# Fitting a minibinder to a greasy patch with charged edges

How do you cover an exposed hydrophobic patch when carboxylates and backbone polar groups sit right beside it? Methionine and isoleucine side chains invite burial, but each polar group we cover gives up water and needs something in return. That is the problem posed by this site on our target, a formyltransferase domain-containing protein from Campylobacter.

Here is the target, which may be one domain of that protein: MNEVKEIFVSIGRDDINESMGSLLSCGVIDSMDIMALVSAIENRYKKSLDAQFITRDSFESFEAIKDMIDRAFGS

And here is our starting minibinder, 90 residues long: SMKELLPFMTKEELKIRLRQYIEIHAVQHGMSAPETPKELHESGLLKHISGENWDEEVDRLSKEELIEAAEVLIDENEEDAKEARKKRNQ

A model of the two together, with the target as the first chain:
Amino acid sequence: MNEVKEIFVSIGRDDINESMGSLLSCGVIDSMDIMALVSAIENRYKKSLDAQFITRDSFESFEAIKDMIDRAFGS
Amino acid sequence: SMKELLPFMTKEELKIRLRQYIEIHAVQHGMSAPETPKELHESGLLKHISGENWDEEVDRLSKEELIEAAEVLIDENEEDAKEARKKRNQ
Repeated sequence: MNEVKEIFVSIGRDDINESMGSLLSCGVIDSMDIMALVSAIENRYKKSLDAQFITRDSFESFEAIKDMIDRAFGS
Repeated sequence: SMKELLPFMTKEELKIRLRQYIEIHAVQHGMSAPETPKELHESGLLKHISGENWDEEVDRLSKEELIEAAEVLIDENEEDAKEARKKRNQ
């Protein structure tokens, strides 16, 4: 199971897949999606996401989002 | 709506949320977030936030003022998303 996919589905974006890249740079997701993603991540892991982790690179792919979560919450 | 949850958040949670929304706005525009509250104020985005130090300014603000600031940023990010979608469809 892919936890990042589950997070995208939870915010109503089941159209986004692991194979996609440049999500933010190509406009696949926008700032409203990012706000929803941050909230969904915080609810799933029950931790606040420090703003320092919110960068363009953090939201460009499933791998980038997973790496951000690992860095922010430890793993 | 994300605005509905703000009154139920603590002041400490609102401080974190405000900083998150400032960063998201900057990311959408390909920029770094303003370094000081004064820079953010001068951009016209938030008129009630000023000064040279983020920690001091957010501590000074009341919970109601933090909620108002977060609401403005939600609106700005929504407008940014609408504009991004228009540009993609051109």

The binder meets the target mainly through its second and fifth helices. Everything we conclude about binding comes from computed structures and outcomes, with nothing measured. Each candidate makes substitutions in the best design so far, and residues belong to the binder unless I assign them to the target.

## 1. Val27 to Trp

We begin in helix 2, changing Val27 to Trp. The valine rests against target Leu24, Ile54, Thr55 and Arg56, and its backbone hydrogen-bonds to that arginine.

The substitution is a predicted loss for binding. Tryptophan also reaches target Ile34 and Phe59, but binder Glu23 loses its packing and Gln28 its hydrogen bond. The large ring probably fits at its neighbours' expense.

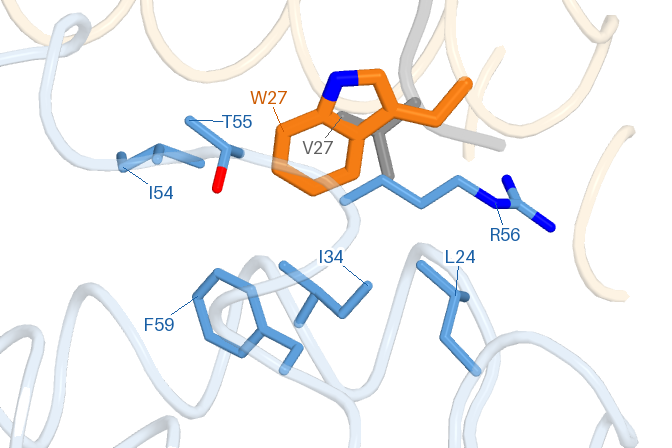
Val27 to Trp, with the old side chain gray, the new one orange, and target residues including Leu24, Ile54 and Phe59 blue. The close-ups each come from a single predicted structure, whose polar contacts are dashed; a bond that most other predictions lack is treated as absent in the text.

## 2. Arg19 to Gln, Ile74 to Arg, Ala81 to Leu

Arg19, in helix 2, grazes target Ala51. In helix 5, Ile74 brushes target Met35, while Ala81 lies against target Asp30 and Met32.

If tested, this candidate is expected to fall far behind the best design so far. No reliable bound arrangement emerges. Leucine may crowd a tight spot, but we cannot separate the three effects.

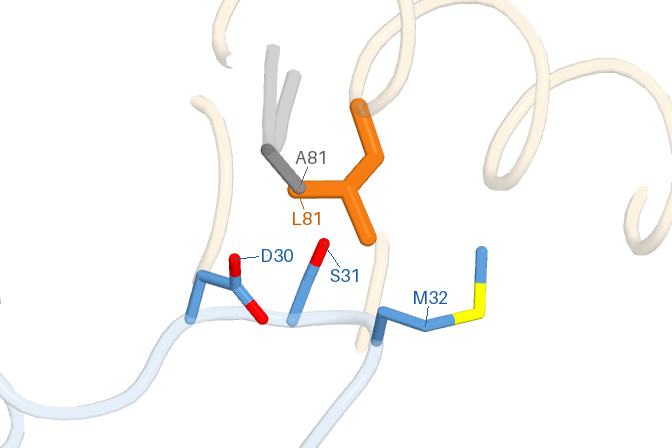
Ala81 to Leu beside target Asp30, Ser31 and Met32.

## 3. Arg88 to Met

Near the end of helix 5, Arg88 leans on target Gly27.

With methionine there, the calculation suggests essentially unchanged binding. The new side chain only skims target Cys26 and Gly27, so the original contact seems to contribute little here. We keep arginine.

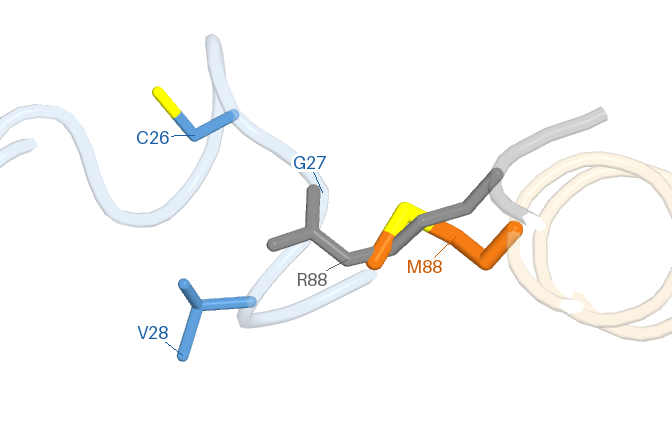
Arg88 to Met beside target Cys26, Gly27 and Val28.

## 4. Arg19 to Leu, Tyr21 to Lys, Arg85 to Pro

Besides the peripheral Arg19, this changes Tyr21, which covers target Met35 from helix 2, and Arg85, which forms a salt bridge from helix 5 to target Asp30.

Together they are a large predicted loss for binding, with no dependable placement on the target. Proline cannot make the bridge and tends to disrupt helices, so it is a plausible suspect, though not an isolated one.

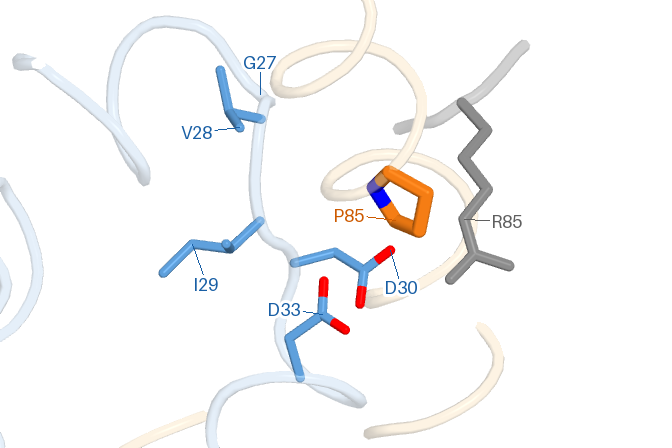
Arg85 to Pro, with the variant laid onto the earlier pose, near target Gly27, Asp30 and Asp33.

## 5. Gln20 to Glu, Gln28 to Met, Ala81 to Glu

In helix 2, Gln20 hydrogen-bonds to the target's Glu42 and Leu49 backbone and touches its Ile54. Gln28 bonds to the backbone of target Ser31, and Ala81 sits against target Asp30 and Met32.

In a test, we would expect this candidate to trail far behind. Again the prediction finds no convincing complex. Repulsion is a reasonable guess, since each new glutamate would face a target carboxylate.

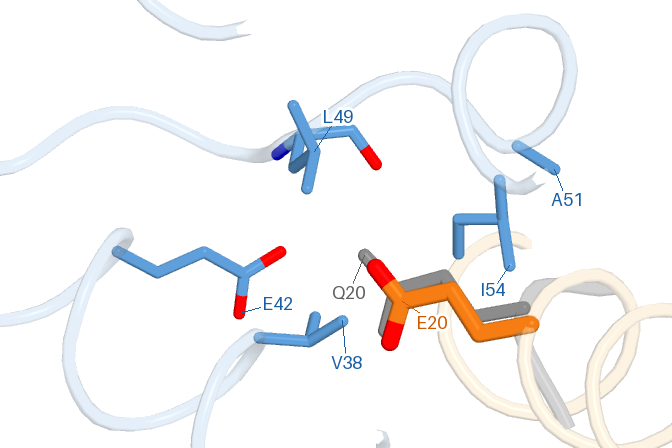
Gln20 to Glu near target Glu42, Leu49 and Ile54.

## 6. Gln20 to Ile, Arg85 to Asn

Here we replace the amide bonded to target Glu42 and Leu49, along with the arginine paired with target Asp30.

Modelling suggests poorer binding. Ile20 contacts target Val38, Ala51 and Ile54, Asn85 hardly reaches target Asp30, and binder Ile24 leaves target Ile54. The added hydrophobic contact apparently cannot repay these losses.

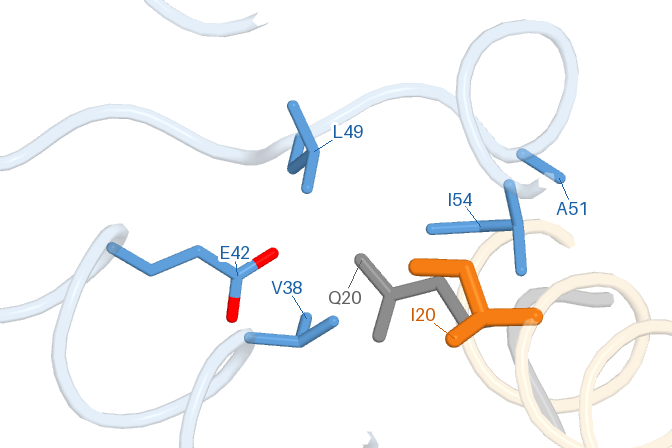
Gln20 to Ile among target Val38, Glu42, Ala51 and Ile54.

## 7. Asn77 to Leu

Asn77, in helix 5, lies against target Ser31 and Met35, with its own backbone hydrogen-bonded to the serine.

The substitution is a predicted gain for binding, and we carry it forward. Leucine keeps those contacts, although Met2 loses target Ala36 and Arg17 its bond to target Ser39. A nonpolar side chain probably suits the methionine better and costs less to take out of water.

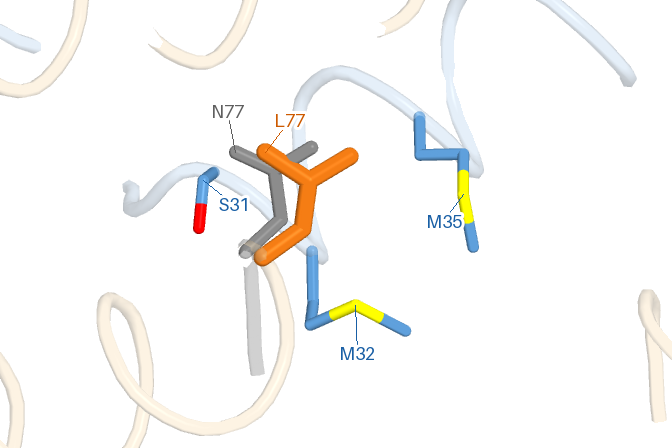
Asn77 to Leu beside target Ser31, Met32 and Met35.

## 8. Glu23 to Ala, Asp55 to Ser, Glu57 to Gln

Glu23, in helix 2, touches target Ala51 and Ile54. Asp55 and Glu57, in helix 4, have no lasting contact with the target.

If tested, this candidate is expected to come out ahead, so all three substitutions stay. Ala23 retains only target Ile54, so new contacts do not explain the gain. Removing a carboxylate from a hydrophobic surface may help, as may reducing negative charge near an acidic target.

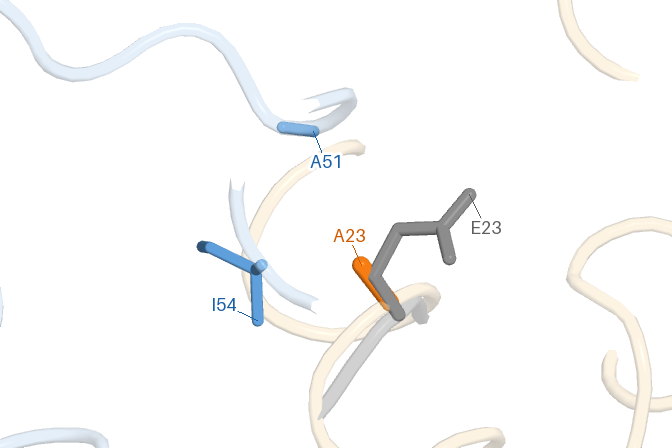
Glu23 to Ala beside target Ala51 and Ile54.

## 9. Gln20 to Leu, Ala23 to Val

Both outgoing residues touch target Ile54, and Gln20 also bonds to target Glu42 and Leu49.

The calculation points to poorer binding. Leu20 meets only target Val38, while Val23 covers target Ala51 and Ile54. Binder Ile24 and Val27 each lose some packing. As with isoleucine at position 20, giving up glutamine's hydrogen bonds is a likely cost.

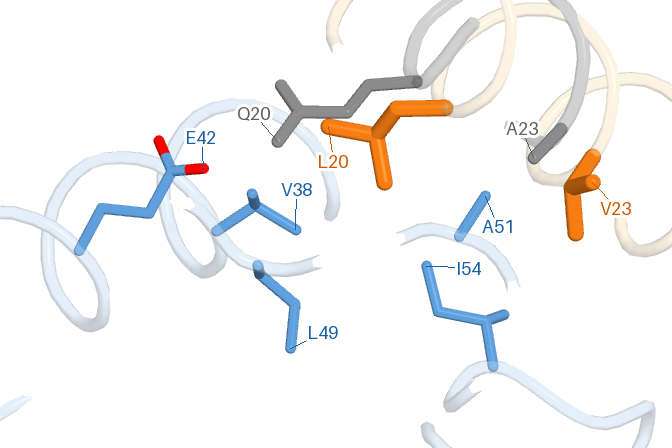
Gln20 to Leu and Ala23 to Val near target Val38, Glu42, Ala51 and Ile54.

## 10. Val27 to Ile, Arg85 to Gln, Arg88 to Ile

Val27 sits among target Leu24, Ile54, Thr55 and Arg56. Both arginines now pair with target Asp30, and Arg88 also bonds to the target's Gly27 backbone, close to its like-charged Arg13.

This combination is a large predicted loss for binding. Ile27 keeps valine's contacts, but Ile24 slips off target Ile54, and neither Gln85 nor Ile88 holds the target firmly. The missing salt bridges probably contribute.

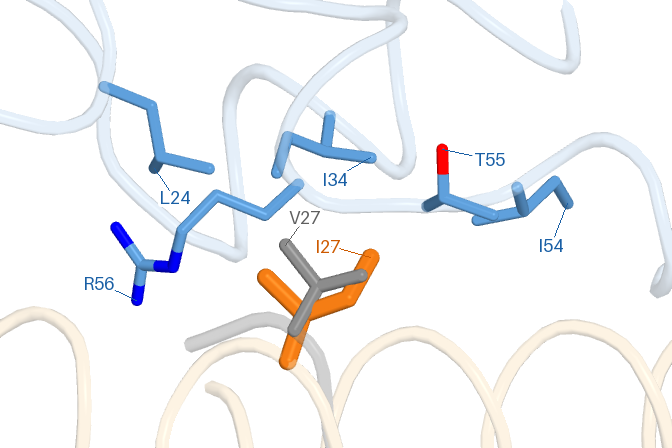
Val27 to Ile among target Leu24, Ile54, Thr55 and Arg56.

## 11. Val27 to Ile, Leu40 to Phe, Lys63 to Asn

The same valine changes again, now with Leu40 in helix 3 and Lys63 in helix 5, neither of which steadily touches the target.

We would expect this candidate to test behind the best design so far. Once more Ile27 keeps its partners while Ile24 loses target Ile54. That repetition hints that even slightly more bulk disturbs a neighbour, though the other substitutions may matter too.

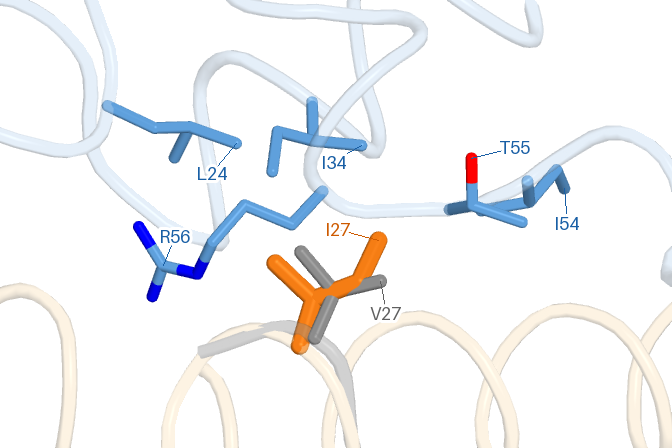
Val27 to Ile near target Leu24, Ile34 and Ile54.

## 12. Ala23 to Gln, Gln28 to Val

Ala23 touches target Ile54, while Gln28 rests on target Ser31 and bonds to its backbone.

Modelling the pair suggests better binding, and we keep both. Gln23 lies across target Ala51 and Ile54 and hydrogen-bonds to the latter's backbone. Val28 still touches target Ser31, which now bonds to the backbone of binder Ala81, while Val27 loses target Leu24. A neutral amide may suit this backbone edge, but the pair shares the credit.

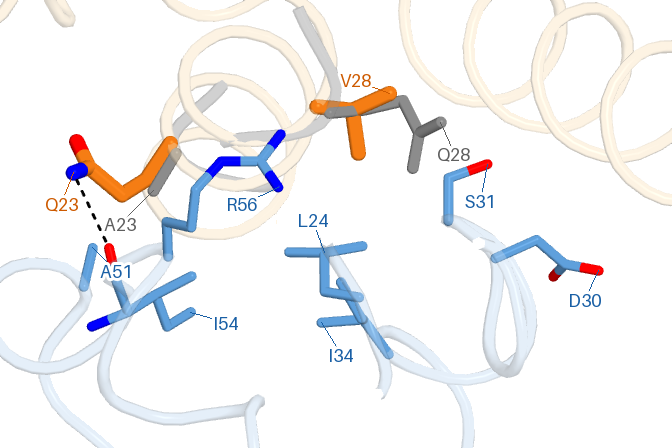
Gln28 to Val and Ala23 to Gln near target Ser31, Ala51 and Ile54.

## 13. Gln23 to Lys, Trp54 to Tyr, Ser55 to Asp

Gln23 engages target Ala51 and Ile54, whereas binder Trp54 and Ser55, in helix 4, make no persistent target contact.

These substitutions are a predicted loss for binding. Yet Lys23 touches both target residues and bonds to their backbones. The contacts do not explain this result, and the cause could lie in helix 4.

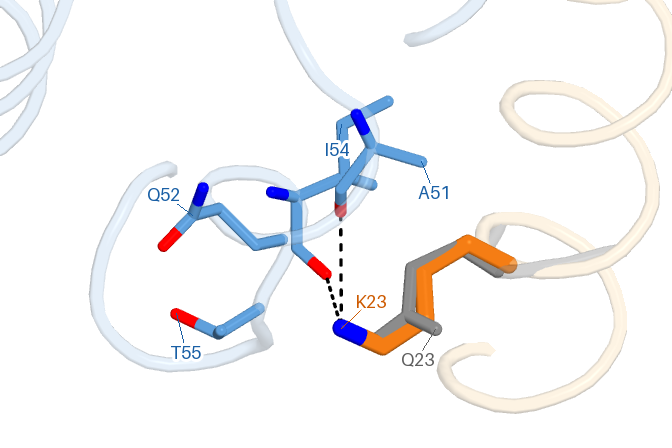
Gln23 to Lys beside target Ala51, Gln52, Ile54 and Thr55.

## 14. Ile16 to Gln, Ala81 to Val

Ile16, in helix 2, meets target Ser48. Ala81 nestles against the target's Asp30 and Met32, with its backbone bonded to target Ser31.

If tested, this pair is expected to land far behind. Gln16 hydrogen-bonds to target Ser48, but Val81 retains only target Met32, and binder Tyr21, Ile24 and Leu77 all lose contacts. The branched valine may wedge the surfaces apart, although it did not change alone.

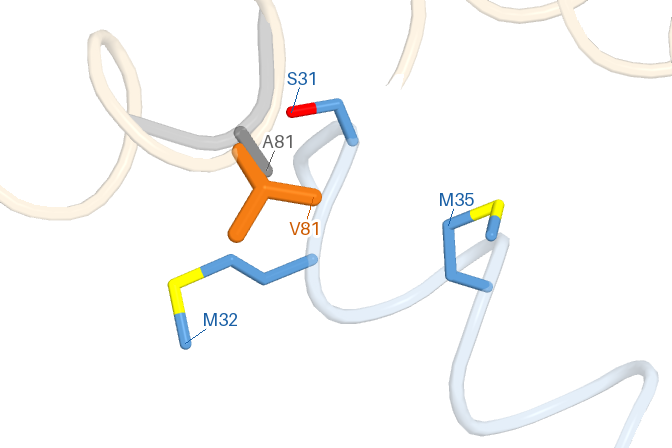
Ala81 to Val, with the old binder laid onto the new pose, beside target Ser31, Met32 and Met35.

## 15. Glu78 to Asp, Arg85 to Ala

Along helix 5, Glu78 lies against target Met32 and Arg85 pairs with target Asp30.

The calculation suggests weaker binding. Asp78 scarcely reaches the methionine, Ala85 has no steady partner, and Arg88 loses its bonds to the backbone of target Gly27 and Val28. The shorter side chains seem to loosen this helix's hold.

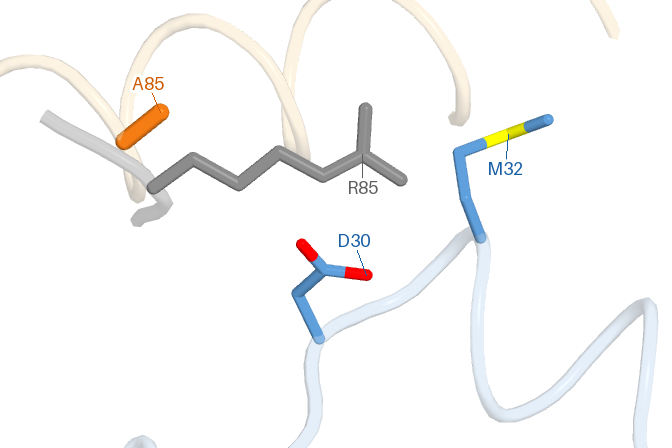
Arg85 to Ala near target Asp30 and Met32.

## 16. Arg17 to Lys, Arg19 to Val, Arg85 to Lys

Arg17, in helix 2, forms a salt bridge with target Glu42, as Arg85 does with target Asp30. Arg19 just brushes target Ala51.

This candidate is predicted to be roughly binding-neutral, and we leave it aside. The lysines preserve the bridges and Val19 stays peripheral, which suggests that either positive side chain can serve at position 85.

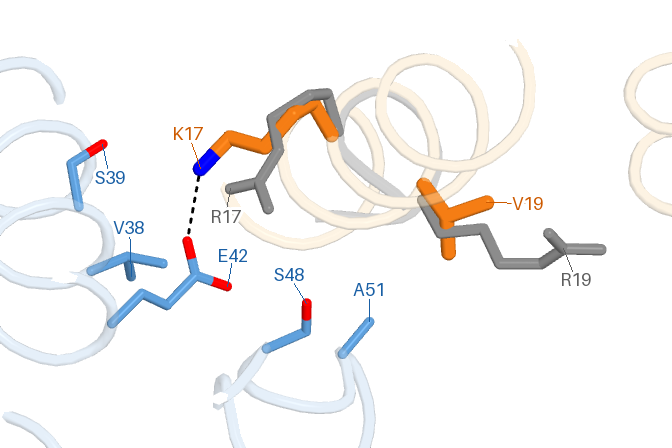
Arg17 to Lys and Arg19 to Val near target Glu42, Ser48 and Ala51.

## 17. Arg17 to Met

Now Arg17, the partner of target Glu42, changes alone.

In a test, we would expect methionine to come out about level, so arginine stays. Met17 makes no steady target contact. This salt bridge therefore looks dispensable, perhaps because water competes well for the charges.

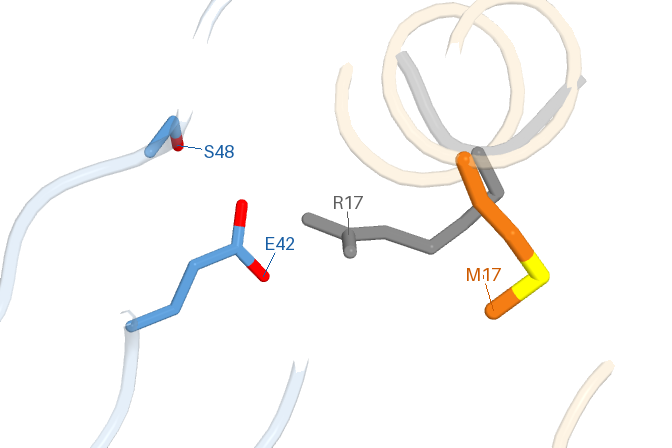
Arg17 to Met near target Glu42 and Ser48.

## 18. Tyr21 to Arg, Ala84 to Val

Tyr21 covers target Met35, and Ala84, in helix 5, lightly touches target Asp30.

Modelling suggests little change in binding, and neither substitution is kept. Arg21 still contacts target Met35, presumably through its aliphatic stem, and Val84 settles against target Gly27 and Asp30. The extra packing brings no evident net benefit.

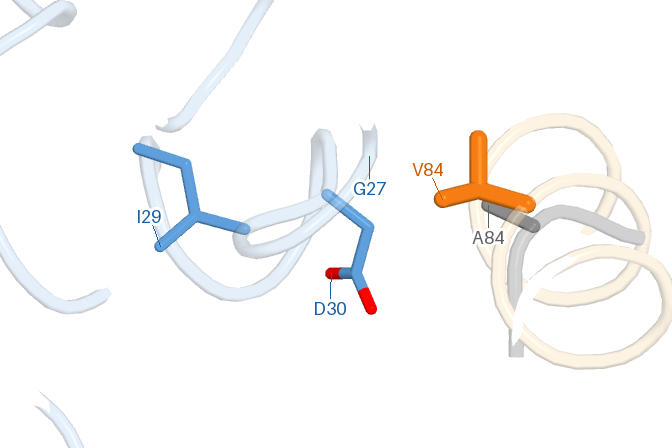
Ala84 to Val beside target Gly27, Ile29 and Asp30.

## What this target asks of a binder

The best design overall is candidate 12, predicted to bind far better than the start, with a confidently modelled interface. It carries Glu23 to Gln, Gln28 to Val, Asp55 to Ser, Glu57 to Gln and Asn77 to Leu.

Here is its sequence: SMKELLPFMTKEELKIRLRQYIQIHAVVHGMSAPETPKELHESGLLKHISGENWSEQVDRLSKEELIEAAEVLIDELEEDAKEARKKRNQ

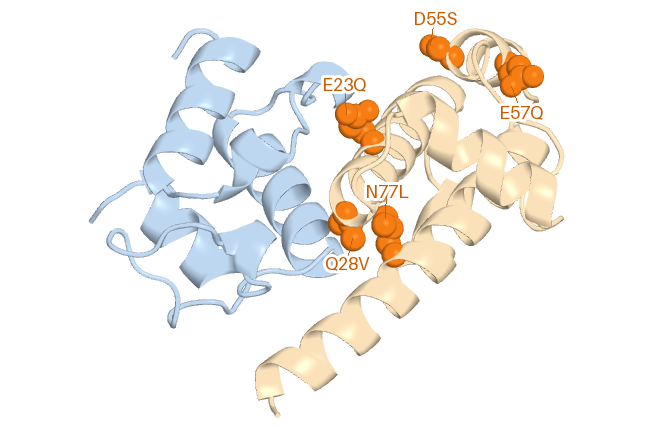
The final complex, with the target pale blue, the binder pale orange, and side chains that differ from the start as orange spheres.

The predictions favor a compact hydrophobic centre, with Ile24, Val27, Val28 and Leu77 covering the target's surface around Ser31, Ile34, Met35 and Ile54. Of the gains, only leucine at 77 was isolated. Beside that centre they favor neutral amides: Gln20 for the target's Glu42 and Leu49 backbone, and Gln23 for its Ile54 backbone. Facing target Asp30, they favor a small alanine at 81 and a positive side chain at 85. Positions 17, 19, 21 and 84 appear more tolerant, as did 88 in the starting design.

They disfavor extra bulk at 27 or 81, replacing Gln20 with a hydrophobic or acidic residue, removing the charge at 85, and probably adding negative charge, though most of that evidence comes from combined substitutions. Above all, they favor side chains that fit while leaving the neighbouring central contacts largely in place.